Fitting a nanobody to a charged patch on a DUF35 protein

How does a binder grip a surface where opposite charges sit close together, with little hydrophobic area between them? This site on a DUF35 domain-containing protein from Prauserella shujinwangii mixes arginines, acidic loop residues and exposed backbone, and burying any of them means replacing their bonds to water. Every structure and outcome here was computed, and none was measured.

The target: MTSPLRVIGADRVDIEGDQVSLLITRCLDCASSWFPAREQCSRCGGTRVDGDRISGQGTVYASTTVHIGAGAFPTPYALSYVDVEDIRLLAHTRSVRPLAPGTPVVLVLGEVGADGTGALWSYVAVPRTDGEVA

The starting nanobody: QVQLVESGGALVQPGGSLRLSCAASGFTVSRRTVRWYRQAPGKEREWVAGMSYSGSVTSYEDSVKGRFTISRDDARNTVYLQMNSLKPEDTAVYYCNVERFEEYWGQGTQVTVSS

The predicted pose of the binder on its target:
């Protein structure tokens, strides 16, 4: 590794280049899916679970601008709830402007802030243009 | 109008087979988690079978594994439960459940297994 990055939630995702995939749990008892991955299903309490890796492609459910927030993330910034398959997760948005509901997005690795030890990175939502991975 | 309608429940002898159907209207069953539950007299409703959002994972309660099969026909917008080798303890009202963030339930169909 030539340049280590401080990635918030790095254990929750798989990163190839700047492409982000989600590491999820699928319950073998009730078929529910969960992110972040966990050892016990949050719907039925079952412990028979399997891991899976799904694409970070999704759609915006809701998006808002944060004007007063945590110290590590310079304000203003945008946060979006993003639907990836049947999982809804919170991600920073690449811009300070919120995205319209229904906007197709992809999760990519992006800088979201900094603290005294340097830049902080996370998975961020970026509007998808057609054919991005083709 | 959003509806889930189960059908196919019947009286059947032990060892028999039934196929339950759950037809959806007003929304699609594709790209949603689909499940079957059952409730026997005097007992709490219990999960029986499920199929994940993509259809890539199917799962079953231990007592029905190997005997029951959940499937989904996207063209007909219908979920199925094939029940083989039926036993008296399978007697219950069977309910269809479909979920992606919002959750929909059917009204139930009665299955009775009796000699």
């Amino acid at each position: 590794m030539t340049s280590p990055l401080r990635v918030i939630g790095a254990d929750r995702v798989d990163i190839e280049g700047d492409q982000v995939s989600l590491l999820i749990t699928r319950c073998l008892d009730c078929a529910s899916s969960w992110f972040p991955a966990r050892e016990q299903c949050s719907r039925c309490g079952g412990t028979r679970v399997d891991g899976d890796r799904i694409s970070g492609q999704g759609t915006v459910y809701a998006s808002t601008t944060v004007h007063i927030g945590a110290g590590a993330f310079p304000t203003p910034y945008a946060l979006s709830y993003v639907d990836v398959e049947d999982i809804r997760l919170l991600a920073h948005t690449r811009s300070v402007r919120p995205l319209a509901p229904g906007t197709p997005v992809v999760l990519v690795l992006g800088e979201v802030g900094a603290d005294g030890t340097g830049a902080l990175w996370s998975y961020v939502a970026v509007p998808r243009t057609d054919g991005e991975v083709a | 109008q959003v509806q889930l309608v189960e059908s196919g429940g019947a009286l059947v002898q032990p060892g028999g087979s039934l196929r339950l159907s759950c037809a959806a209207s007003g929304f699609t069953v594709s790209r949603r988690t689909v499940r079957w539950y059952r409730q026997a007299p005097g007992k709490e409703r219990e999960w029986v079978a499920g199929m994940s959002y993509s259809g890539s994972v199917t799962s079953y309660e231990d007592s029905v594994k190997g005997r029951f099969t959940i499937s989904r026909d996207d063209a007909r917008n219908t979920v199925y439960l094939q029940m083989n080798s039926l036993k008296p303890e399978d007697t219950a009202v069977y309910y269809c459940n479909v979920e992606r963030f919002e959750e929909y339930w059917g009204q139930g169909t009665q299955v009775t297994v009796s000699s």

Numbering runs sequentially along each chain, without an antibody scheme. Initially, the binder's R35, Y37, E99 and E103 surrounded target R43. Its T33, Y53, R100 and F101 covered the acidic region around target D86, while W47, V57 and S59 lay along target residues 26 to 30. Each variant was built from and compared with the reference, the best design so far.

1. T to L at position 33 and Y to F at position 53 gave a much poorer predicted binder. T33 had hydrogen-bonded to target D86, and Y53 had rested against target E85 and D86. Both substitutions removed a hydroxyl near these acids, but without a reliable model of the complex the cause stayed unclear.

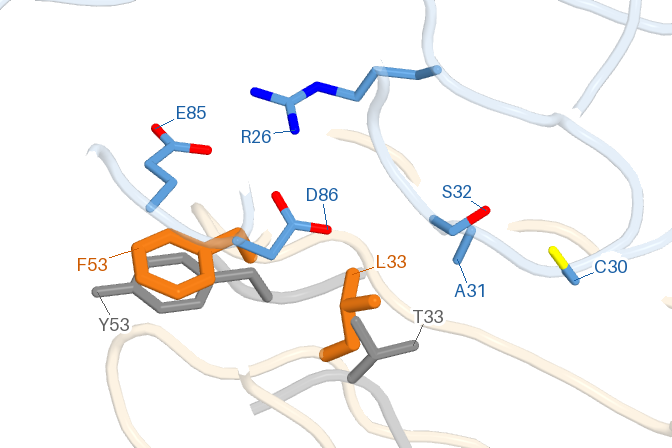
Positions 33 (T to L) and 53 (Y to F) near target A31, E85 and D86, with old side chains gray, new ones orange and target residues blue. Only one of the repeated predictions is pictured each time, with dashes for its possible hydrogen bonds; the text follows the consensus of the predictions, so the two can differ.

2. After S to V at position 59 and F to L at position 101, predicted binding fell sharply. No convincing complex emerged. Valine could not replace serine's side-chain hydrogen bond to the target's L28 backbone, and leucine lacked the flat ring that had covered target D83, D86, I87 and R88. Either could have mattered.

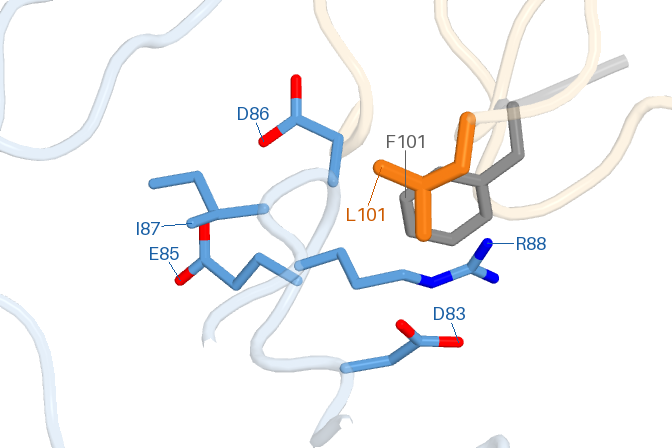
F to L at position 101, with target D83, D86, I87 and R88.

3. T to I at position 33, S to K at position 52 and S to G at position 59 scored far below the reference, leaving the placement uncertain. The hydroxyls that had bonded to target D86 and L28 were gone. Lysine may also have brought unwelcome charge where serine had only grazed target R26 and A31.

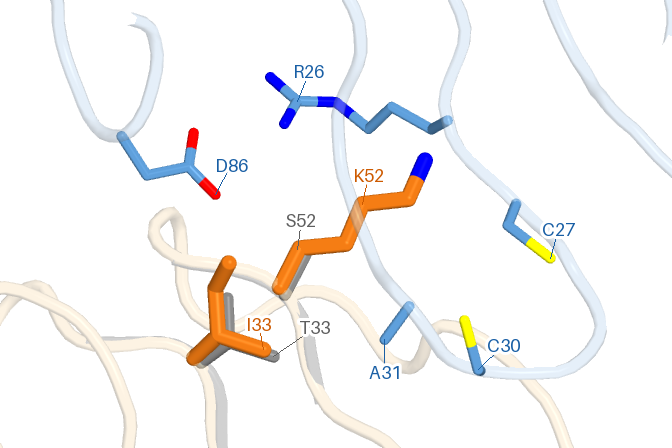
T to I at position 33 and S to K at position 52, overlaid on the reference pose near target R26, A31 and D86.

4. The computed outcome of S to G at position 54 was an improvement, making this the reference. Serine had only brushed target R26, and glycine made no lasting contact. However, the binder's S52 now packed on target A31, and its S56 hydrogen-bonded to target R26. Glycine's backbone freedom may have let CDR2 settle closer.

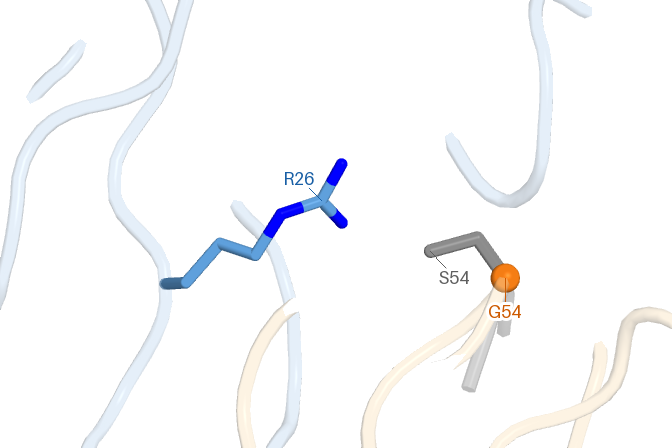
S to G at position 54, with target R26.

5. G to S at position 54 and R to K at position 100 made for a far worse predicted binder, with no dependable placement. Restoring serine left lysine as the only difference from the starting design, which had docked. That implicated the loss of R100, whose broad guanidinium group perhaps suited bonding to the target's E85 backbone while lying against D86. Positive charge alone seemed insufficient.

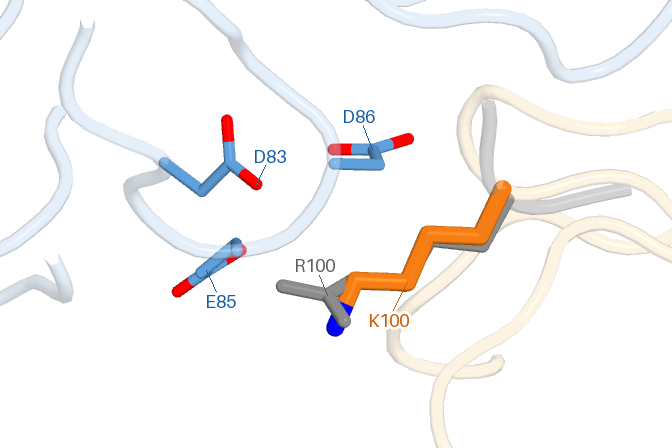
R to K at position 100, with target D83, E85 and D86.

6. The verdict on E to P at position 103 was a severely impaired binder in the model. Glutamate's salt bridge with target R43 vanished, as did the hydrogen bond from binder Y37 to the same arginine. Proline both removed a charge and constrained the backbone, so it probably disturbed the wider arrangement around that residue.

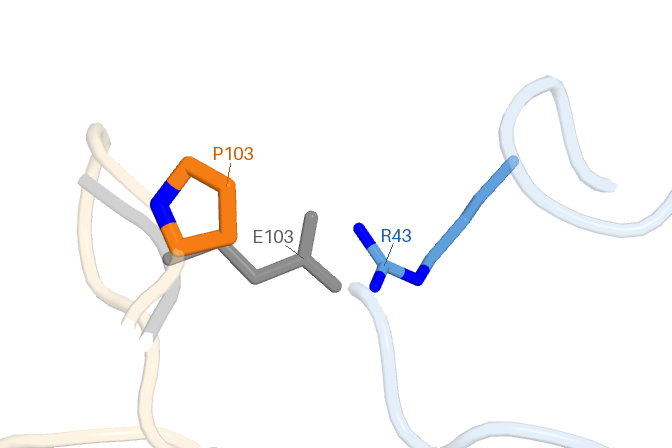
E to P at position 103, with target R43.

7. Predicted binding after G to M at position 50 and R to H at position 100 was greatly reduced, and the docking was unresolved. Methionine added bulk where glycine had just reached target A31. Histidine, shorter and mostly neutral, was a doubtful stand-in for arginine against target E85 and D86.

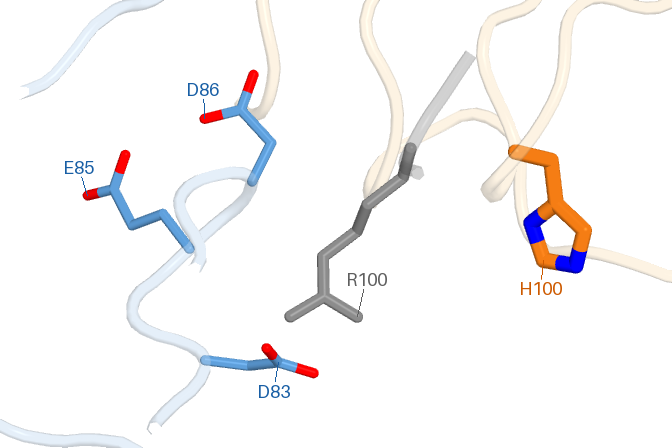
R to H at position 100, overlaid on the reference pose near target D83, E85 and D86.

8. R to K at position 31, V to F at position 57 and S to T at position 59 computed better and became the reference. Position 31 had no stable target contact either way. Phenylalanine kept valine's packing on target R26 and L28 and added C27. Threonine preserved the hydrogen bond to the target's L28 backbone and also reached A31. The extra packing plausibly outweighed two losses: binder W47's bond to the target's D29 backbone, and binder S52's contact with target A31.

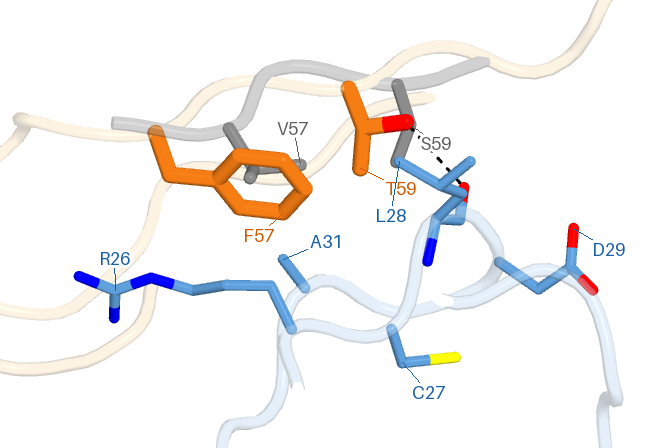
V to F at position 57 and S to T at position 59, with target R26, C27, L28 and A31.

9. The modelled result of T to V at position 33 and S to G at position 52 was a gain, and both were carried forward. Valine, nearly threonine's shape, gave up the hydrogen bond to target D86 but packed on both D86 and A31. Glycine only skimmed target A31. Binder S56 lost its bond to target R26, and F57 lost contact with target C27, so the contacts did not readily explain the gain.

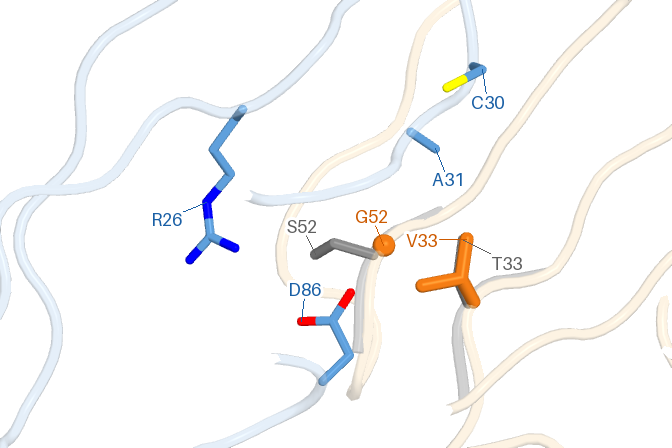
T to V at position 33 and S to G at position 52, with target R26, A31 and D86.

10. Y to N at position 53, F to W at position 57 and F to Q at position 101 made for a much weaker predicted binder, with no trustworthy complex. Two rings that had covered the target's acidic region became small amides, while the ring on target R26, L28 and A31 grew. Their effects could not be separated.

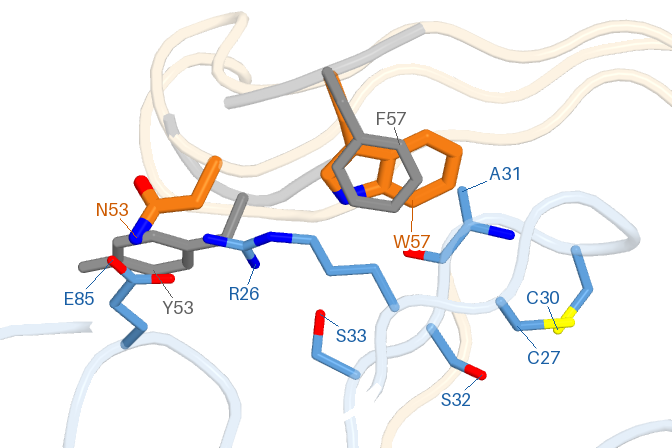
F to W at position 57 and Y to N at position 53, overlaid on the reference pose near target R26, A31 and E85.

11. R to V at position 35, F to K at position 57 and N to Q at position 97 yielded a badly impaired binder by prediction. It found no clear placement. R35 had bonded to the target's C30 backbone and packed on R43 despite their like charges, and N97 had grazed that same arginine. Valine lacked R35's reach, and lysine may have repelled target R26.

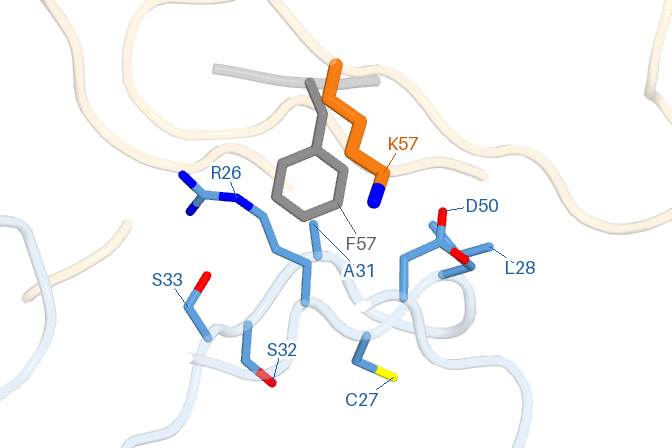
F to K at position 57, overlaid on the reference pose near target R26, L28 and A31.

12. After F to D at position 57 and F to L at position 101, expected binding dropped steeply, with no credible docking. Aspartate might seem a natural partner for target R26, but it sacrificed a ring that had also covered target L28 and A31. Losing the ring at 101 confounded that comparison.

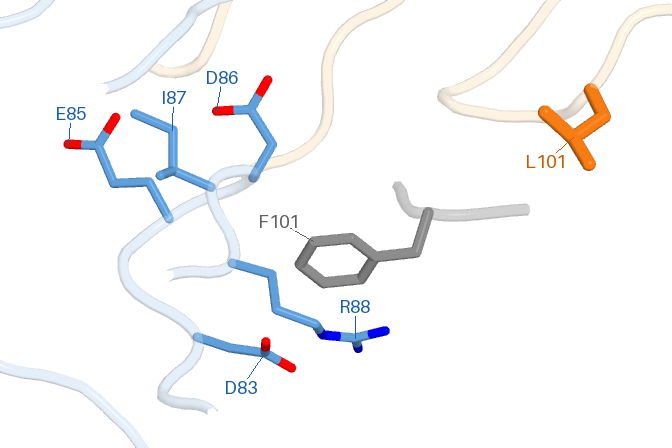
F to L at position 101, overlaid on the reference pose near target D83, D86, I87 and R88.

13. F to Y at position 57, R to S at position 100 and F to N at position 101 fared far worse in the calculation. Tyrosine bonded to the target's A31 backbone but left L28, and binder T59 lost its packing on A31. Serine abandoned target E85 and D86, while asparagine traded broad packing for a hydrogen bond to target R88. Binder W47 regained its bond to target D29, yet the added bonds apparently could not compensate.

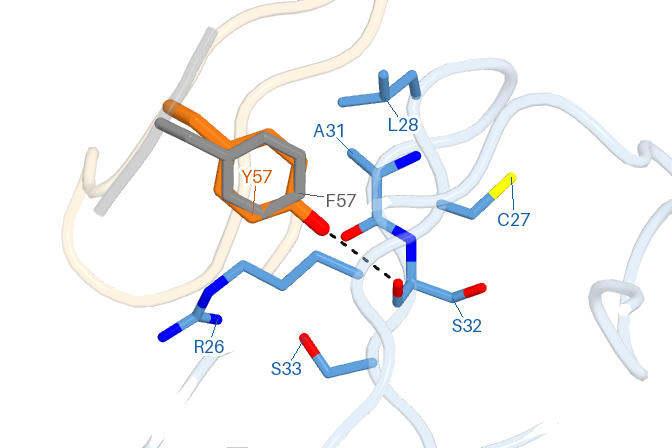
F to Y at position 57, with target R26, L28 and A31.

14. The predicted outcome of V to I at position 33, Y to F at position 53 and E to I at position 99 was a large loss. I33 added contact with target S32, and F53 still packed on target E85 and D86. I99 merely touched target R43 where glutamate had formed a salt bridge. Binder R35 and Y37 also lost their hold on that arginine, and R35 its bond to target C30, suggesting that E99 had organized this cluster.

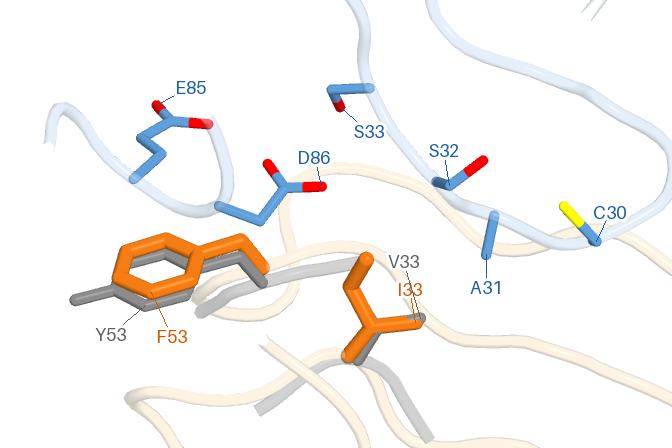
V to I at position 33 and Y to F at position 53, with target A31, S32, E85 and D86.

15. Y to W at position 53 and T to W at position 59 made for a far poorer computed binder, without a settled placement. The first enlarged the ring against target E85 and D86. The second put a bulky indole where a small hydroxyl had met the target's L28 backbone, possibly crowding the interface.

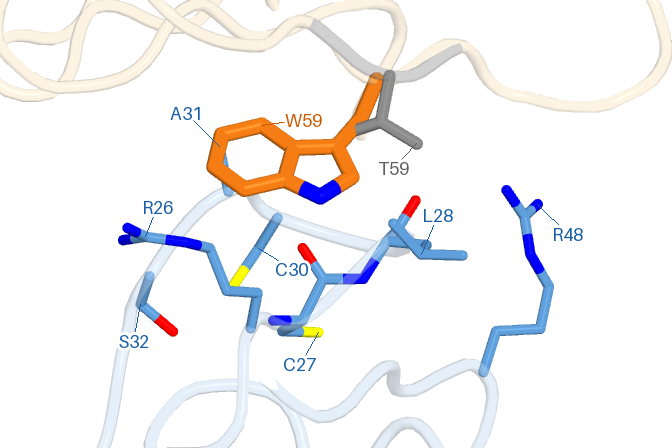
T to W at position 59, overlaid on the reference pose near target L28 and A31.

16. V to Q at position 33, Y to W at position 53 and T to S at position 59 heavily impaired the modelled binder. Glutamine reached target S32 and bonded to D86, while tryptophan retained tyrosine's partners. Serine kept the bond to target L28. Both Q33 and S59 lost packing on target A31, a possible source of the decline.

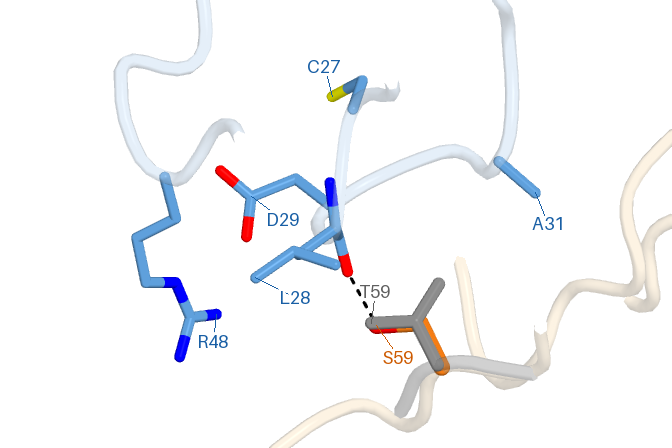
T to S at position 59, with target L28 and A31.

17. Following V to I at position 33, F to T at position 57 and T to S at position 59, predicted binding was much reduced. Isoleucine added target S32, and binder W47 again bonded to target D29. But threonine scarcely reached target R26 and L28, and neither it nor serine packed on A31. Thinner coverage of this stretch probably contributed.

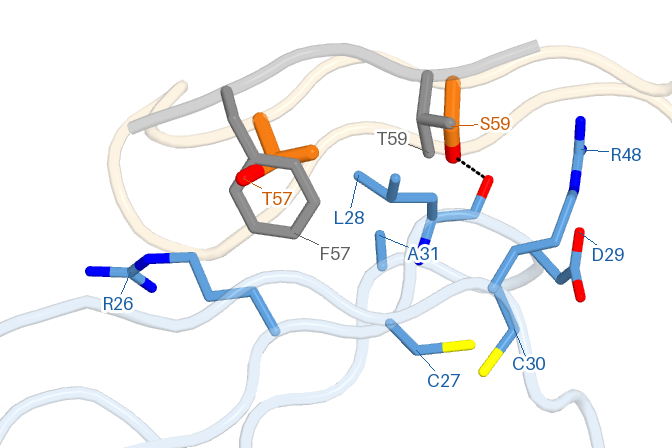
T to S at position 59 and F to T at position 57, with target R26, L28 and A31.

The best design was variant 9, which carried K31, V33, G52, G54, F57 and T59. It was predicted to be far better than the start, with a confidently modelled interface.

Its sequence: QVQLVESGGALVQPGGSLRLSCAASGFTVSKRVVRWYRQAPGKEREWVAGMGYGGSFTTYEDSVKGRFTISRDDARNTVYLQMNSLKPEDTAVYYCNVERFEEYWGQGTQVTVSS

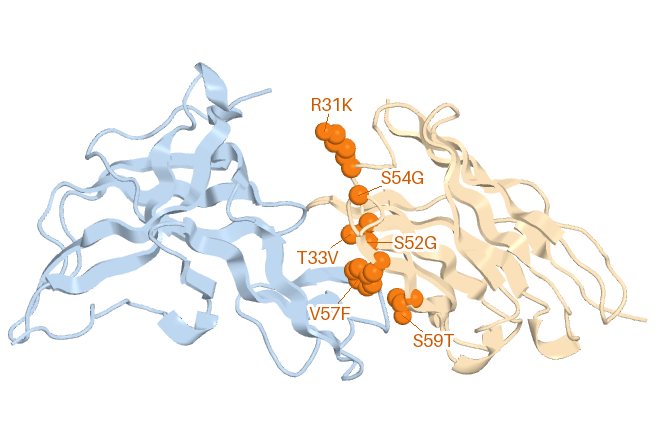
The final complex, with the target pale blue, the binder pale orange and side chains differing from the start as orange spheres.

For this target, the predictions favored glutamates at binder positions 99 and 103 to pair with target R43, supported by Y37 and R35. Target E85 and D86 were best served by arginine at 100, with the rings of Y53 and F101 alongside. Along target residues 26 to 31, the preferred combination was phenylalanine at 57, threonine bonding to the backbone from 59, compact valine at 33, and glycines at 52 and 54. Binder W47 packed on target D29 and C30, and D62 paired with target R48, though neither was varied.

The predictions argued against removing the partners of target R43, replacing R100 even with lysine, exchanging the rings at 57 or 101 for smaller or polar groups, and enlarging position 33. Most of those substitutions came in combinations, so their individual costs remained uncertain.